The target is an MPN domain-containing protein from Sphingomonadales, possibly just one domain of it. The binding site spans several strands and their flanking helices and loops, mixing hydrophobic patches with charged side chains. All structures and binding effects here are computed predictions, not laboratory measurements.

Target sequence: MLISSKDKMLDRICLSKATDVIEYLIVAMARLPVEEVRVLFLDSRNRLISDEVVSRGTISEAPIYPREILKRALALDATALILAHNHPSGDPNPSEGDIDATRRLLKAGKELGLTVHDHIIVGSEGWISLRDRVAFQ

The starting minibinder, 63 residues long: SELKKLEAAKAILDIMYENAKAKYEALGGSATEEQREYFEFQKGYYEEDSARLERLIEEAKAQ

Folding the sequences together gives this model.
Amino acid sequence: MLISSKDKMLDRICLSKATDVIEYLIVAMARLPVEEVRVLFLDSRNRLISDEVVSRGTISEAPIYPREILKRALALDATALILAHNHPSGDPNPSEGDIDATRRLLKAGKELGLTVHDHIIVGSEGWISLRDRVAFQ
Amino acid sequence: SELKKLEAAKAILDIMYENAKAKYEALGGSATEEQREYFEFQKGYYEEDSARLERLIEEAKAQ
């Protein structure tokens, strides 16, 4: 069996701490001029297996589609994910739609054995973790 | 440092894109139109993100 150098590098990418995740997301998306929804798909050891943009709006909104996210998770054999999006305004506070979509993803993920670790909202003024704000359904 | 954070983010972005590209190419002629379009969106997003991070990295080196 041949093991490529790319496979060795992938084994070295591990988002093992919340601060590593937050720093990556801030650099990747906090200053984007449009809303973007990004999903970090993880394996059972929380290694990053895919980083995908699942929605990108123009200036005002990028919708979150739980069914499409779950389809990708299953296709990737992911066991966990982190949901992220940015607010171009700079203000990371969630909308009611953000909270509702997070609840729907959590509920559907639980039924499929998929762990949703968090939903991180980033902006130039700061960031917010929805994990502390979203009750179990 | 800001430069280290930018370089780390660029490295992650590049590796994830190369992984996605390799998975897509492994489909070969069996790729569906939906899979092709999804990959083309991811490629476009990657190209924009990569160019932005490269610019920010060069700006950080110049400071």

The binder engages the site with two helices. Helix 1 makes mostly hydrophobic contacts, with A9, I12, I15 and M16 covering target residues that include M9, L10, Y24, V27 and L48. Helix 2 is more polar: Y38 and Q42 meet the target's E52, while Y45, E48 and D49 gather around its R56.

In the K5->V variant, predicted recognition of the target is far poorer than in the starting design. The helix 1 lysine lies against target E23, and with valine the binder has no reliable placement. Valine is short, uncharged and a poor helix former, any of which could matter.

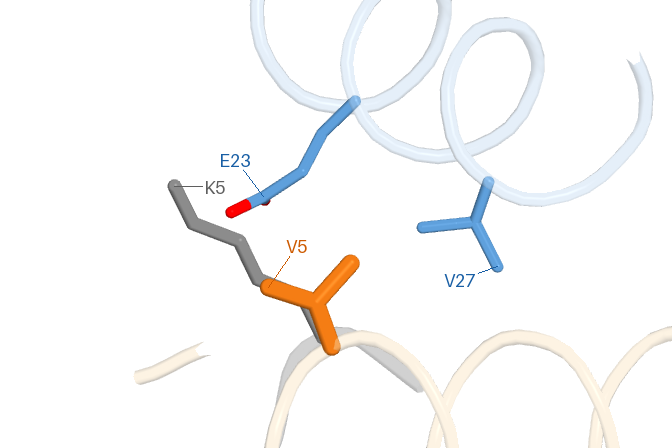
K5->V near target E23 and V27, with the old side chain in gray, the new one in orange and target residues in blue. Only one of the repeated predictions is pictured each time, with dashes for its possible hydrogen bonds; the discussion ignores those that don't recur across predictions.

Basically, A20->M pushes predicted binding upward. Alanine at this helix 1 position makes no consistent contact, whereas methionine reaches target E52. Its flexible chain probably helps by covering the nonpolar stem of that glutamate. This variant becomes the running best.

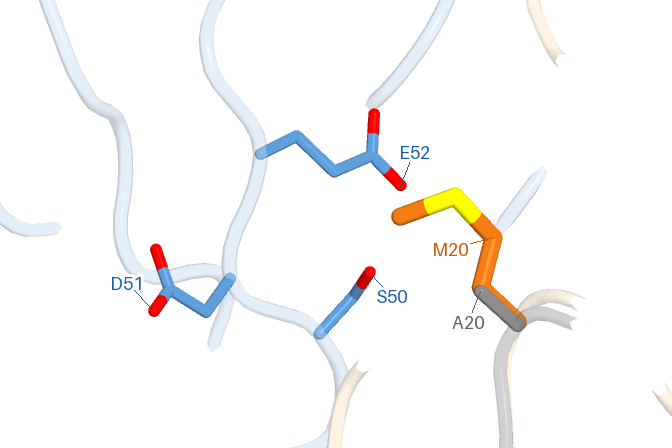
A20->M beside target S50, D51 and E52.

The K5->M variant's modelled binding underperforms the running best, where K5 both rests against target E23 and forms a salt bridge with it. Methionine only grazes target V27. Since it is long and comfortable in a helix, the missing positive charge looks like a cost it shares with valine.

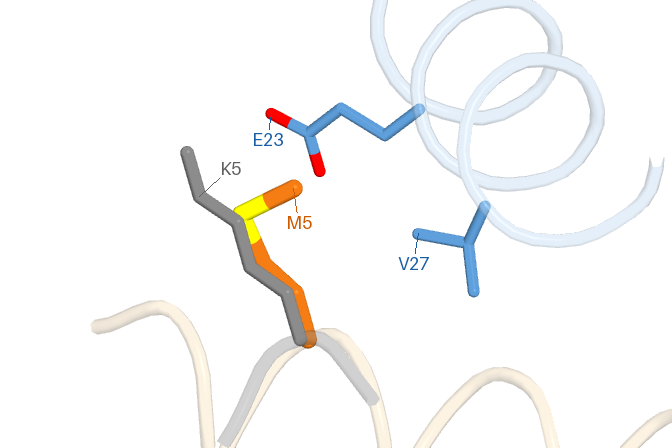
K5->M with target E23 and V27.

Next, M20->N: computed binding deteriorates sharply versus the running best. Asparagine gives up the packing against target E52 and hydrogen bonds to target S50. Apparently that bond is poor compensation for the reach and nonpolar surface of methionine, so M20 stays.

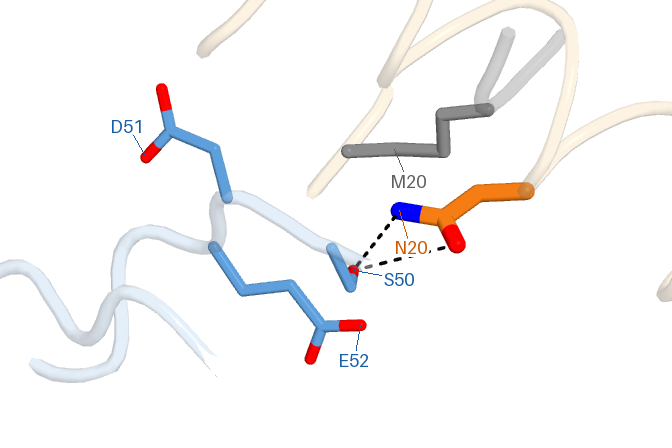
M20->N next to target S50, D51 and E52.

Then comes the binder carrying A9->M, which is predicted to bind far less well than the running best. A9 in helix 1 sits against target Y24 and V27, and the methionine version cannot be docked with confidence. The likely reason is that the helix passes close enough here to leave room for little beyond a methyl group.

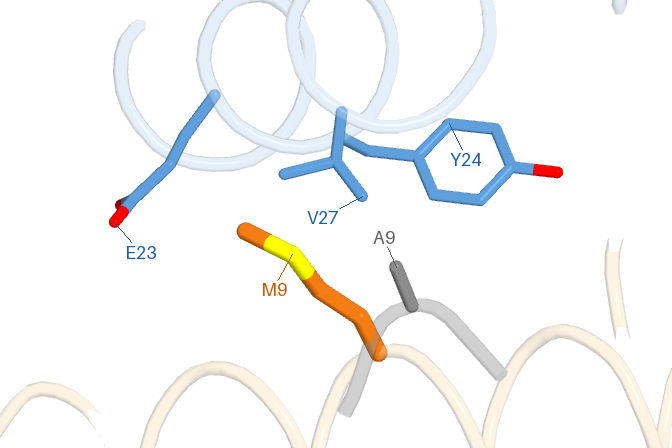
A9->M facing target E23, Y24 and V27.

In silico, Q42->Y should lower affinity for the target substantially. This helix 2 glutamine lies along target E52 and hydrogen bonds to the backbone of V53, while tyrosine leaves the binding mode uncertain. An amide suits an exposed strand backbone, and a bulky ring probably cannot reproduce that geometry.

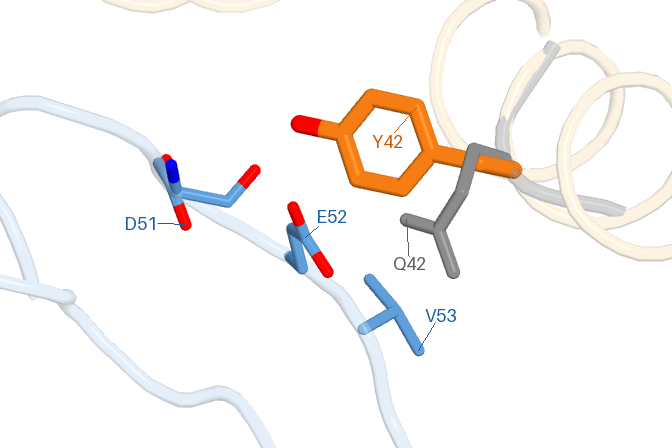
Q42->Y laid onto the earlier design's pose, with target D51, E52 and V53.

In the D49->N variant, recognition of the target is expected to be much poorer than in the running best. D49 in helix 2 forms salt bridges with target R38 and R56, despite sitting near the acidic E36. Asparagine keeps the shape but removes the charge, and no dependable complex emerges. That suggests attraction to the arginines outweighs repulsion from the glutamate.

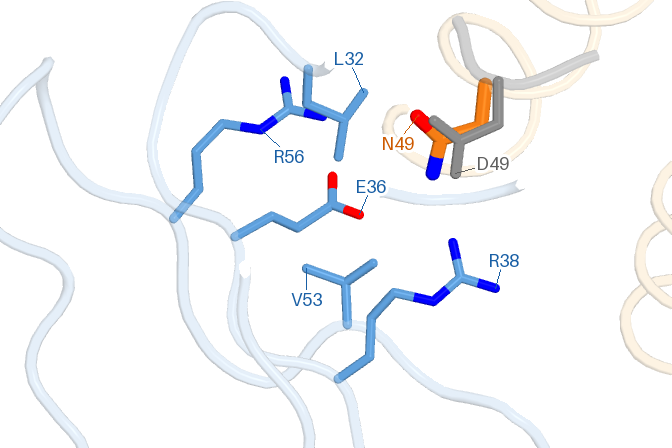
D49->N among target L32, E36, R38, V53 and R56.

Basically, D49->T pushes predicted binding steeply downward. Here too the binder finds no convincing placement. Threonine is branched as well as neutral, but what it shares with asparagine is an inability to form salt bridges, so lost charge is the simplest reading of both results.

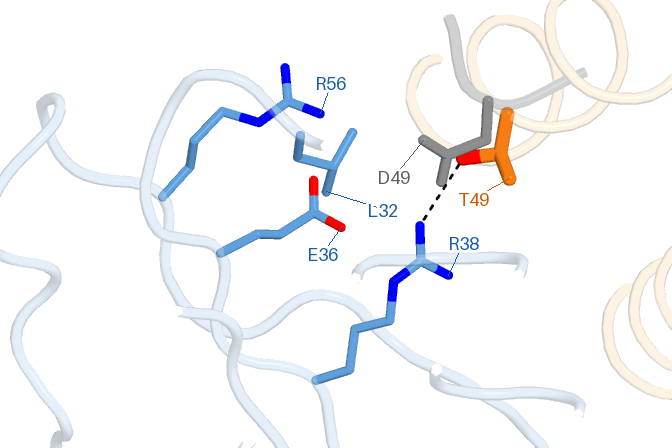
D49->T among target L32, E36, R38 and R56.

The L56->Y variant's computed binding outperforms the running best. Leucine, late in helix 2, has no persistent partner, but tyrosine rests against R31 in a target loop. Elsewhere, binder L53 picks up target V27 and binder E59 gains a salt bridge with R31. Aromatic rings pair well with arginine, and this one may anchor the end of the helix. Y56 is carried forward with M20.

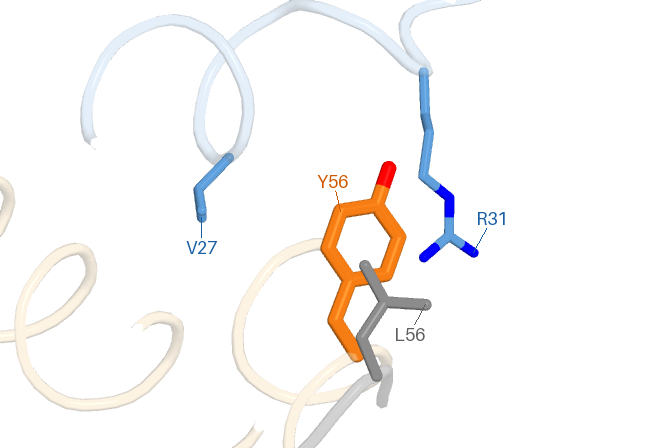
L56->Y with target V27 and R31.

Now A11->E: predicted binding holds roughly steady versus the running best. The helix 1 alanine touches target M9, while glutamate has no regular contact. That small patch of packing seems to contribute little, and the mutation is not kept.

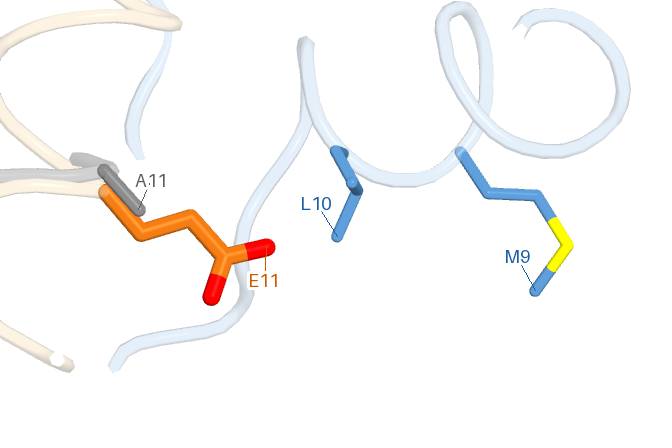
A11->E near target M9 and L10.

With Y45->E, the binder is modelled as falling far short of the running best in binding. Y45 in helix 2 lies over target V53 and R56. Glutamate still touches both and adds a salt bridge to R56, and binder F41 now reaches V53. However, the new charge sits close to target E36. Repulsion there, loss of the broad ring, or both may outweigh the gains.

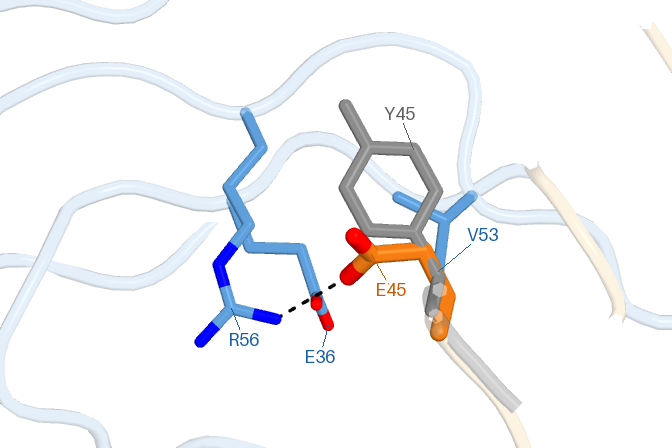
Y45->E with target E36, V53 and R56.

In silico, Y56->F should lower affinity. Phenylalanine still lies against target R31, but the salt bridge from binder E59 to that arginine disappears. The two rings differ only by a hydroxyl, so that group may help organize the polar surroundings of R31.

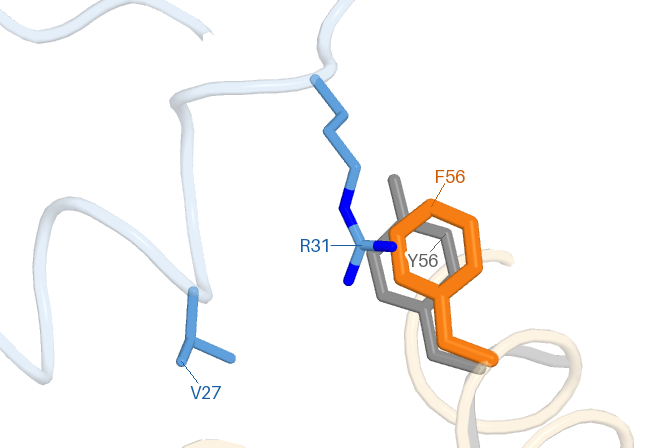
Y56->F beside target V27 and R31.

In the N19->Q variant, predicted recognition is about equal to that of the running best. The helix 1 asparagine only brushes target L10, and glutamine brushes both L10 and I49. The longer amide seems to find nothing substantial to hold, and N19 remains.

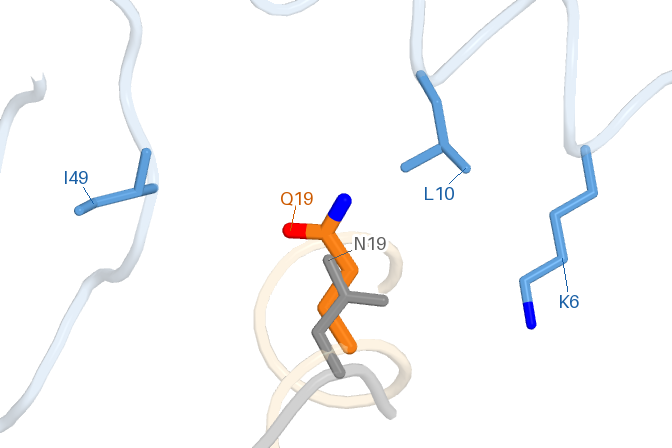
N19->Q near target K6, L10 and I49.

Tried again with Y56 in place, A9->M pushes modelled binding far downward. As before, alanine's fit against target Y24 and V27 gives way to an unreliable complex. The added contacts on helix 2 apparently cannot offset what looks like crowding under helix 1.

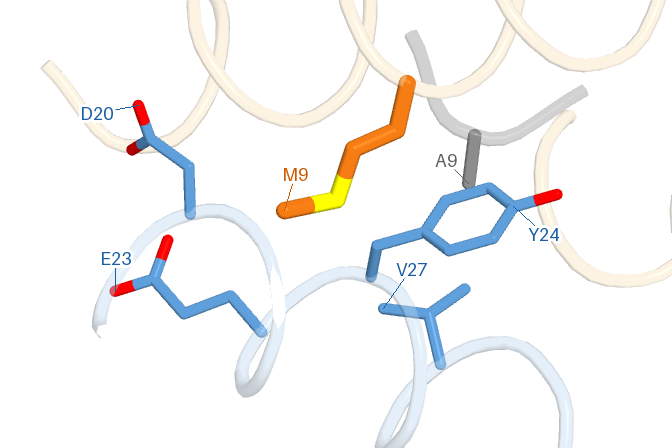
A9->M with target D20, E23, Y24 and V27.

The M16->F variant's predicted binding underperforms the running best by a wide margin. M16 in helix 1 sits on target L48, S50 and D51. Phenylalanine keeps L48 and S50, loses D51 and adds I13 and I49. Touching new residues need not mean fitting better, and the rigid ring may prop the helix away from the strand.

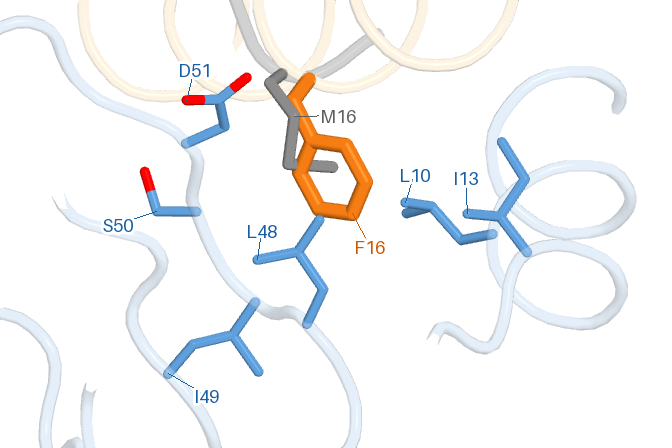
M16->F among target L10, I13, L48, I49, S50 and D51.

On to E34->F: computed binding deteriorates greatly versus the running best. E34, early in helix 2, forms a salt bridge with target K71 while lying near the like-charged E68. Phenylalanine makes no lasting contact. Losing the ion pair may contribute, though these contacts hardly explain so large a drop.

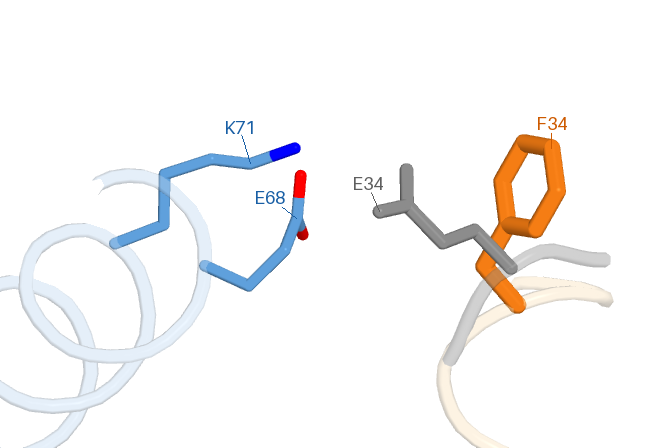
E34->F with target E68 and K71.

The binder carrying M16->Y is expected to bind much more weakly than the running best. Tyrosine hydrogen bonds to the backbone of target I13 and contacts I13, L48 and I49, but leaves S50 and D51. Binder I12 also loses target I13, and binder I15 loses target M9. As with phenylalanine, the ring appears too bulky, this time disturbing its neighbours' packing.

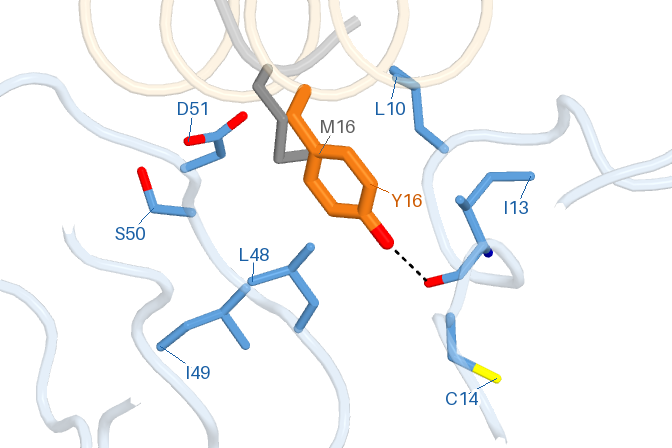
M16->Y among target residues including I13, L48, I49, S50 and D51.

In silico, I15->E should lower affinity for the target. In the running best, this helix 1 isoleucine nestles against target K6, M9 and L10, whereas glutamate contacts I13 instead. Binder R52 also ends up near the like-charged target R38. A carboxylate is presumably a poor match for this largely greasy patch.

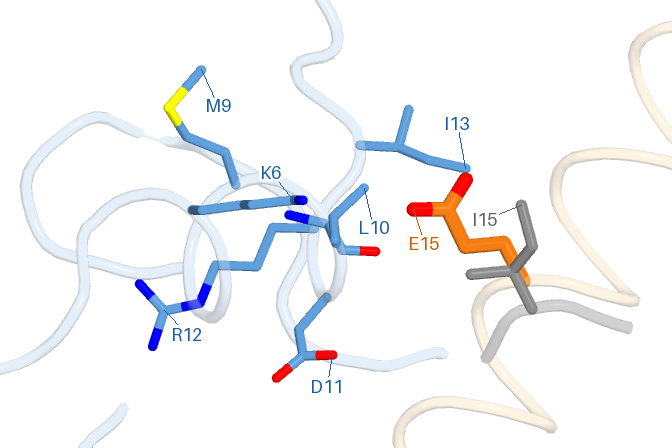
I15->E near target residues including K6, M9, L10 and I13.

Basically, M16->A pushes predicted binding upward. Alanine still contacts target L48, S50 and D51, and the gains appear further along helix 1. Binder N19 hydrogen bonds to the backbone of target L48, and binder K23 settles against target I49 and L76. A smaller side chain probably lets the helix sit closer, which also fits the results with both aromatics. The mutation is kept.

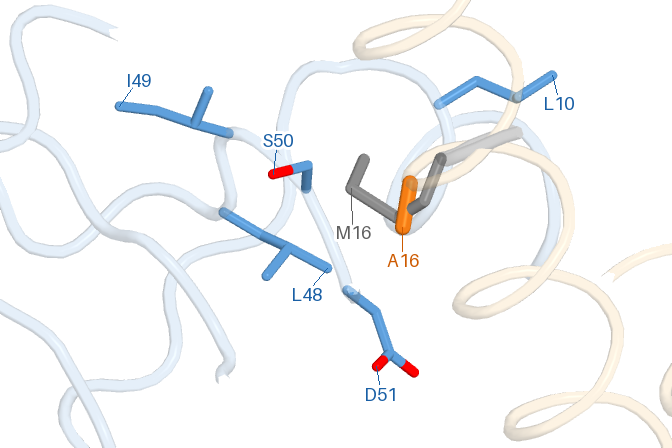
M16->A with target L10, L48, I49, S50 and D51.

The best design overall is A20->M/L56->Y/M16->A. It is predicted to bind far better than the starting design, and its interface is modelled with confidence.

Final sequence: SELKKLEAAKAILDIAYENMKAKYEALGGSATEEQREYFEFQKGYYEEDSARLERYIEEAKAQ

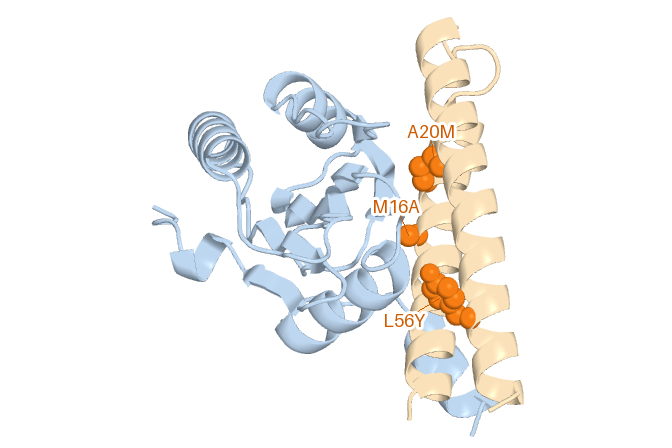
The whole final complex, with the target in pale blue, the binder in pale orange and the side chains changed from the start as orange spheres.

So what does this target want? On helix 1, the predictions favor nonpolar side chains sized to the available room. That means alanine at 9, against target Y24 and V27, and alanine at 16, against target L48, S50 and D51. Isoleucine at 15 suits the patch around target M9 and L10, while position 20 benefits from methionine's reach toward target E52. Lysine is preferred at 5, probably because of target E23, although that contact is not a steady feature of the final model.

On helix 2, they favor specific polar partners and tyrosines beside arginines. Glutamine at 42 bonds to the backbone of target V53, aspartate at 49 pairs with target R38, and tyrosines at 45 and 56 lie against target R56 and R31, respectively. Glutamate at 34 is also worth keeping. Binder I12, Y38, E48 and R52 contact the target in both the starting and final models, but no variant tests them.

The changes to avoid, by these predictions, are extra bulk at 9, aromatic rings at 16, 34 or 42, neutral residues at 5 or 49, glutamate at 15 or 45, a short polar residue at 20, and removal of the hydroxyl at 56. At 20 and 45 in particular, the predictions favor keeping a large packing side chain over trading it for a new hydrogen bond or salt bridge.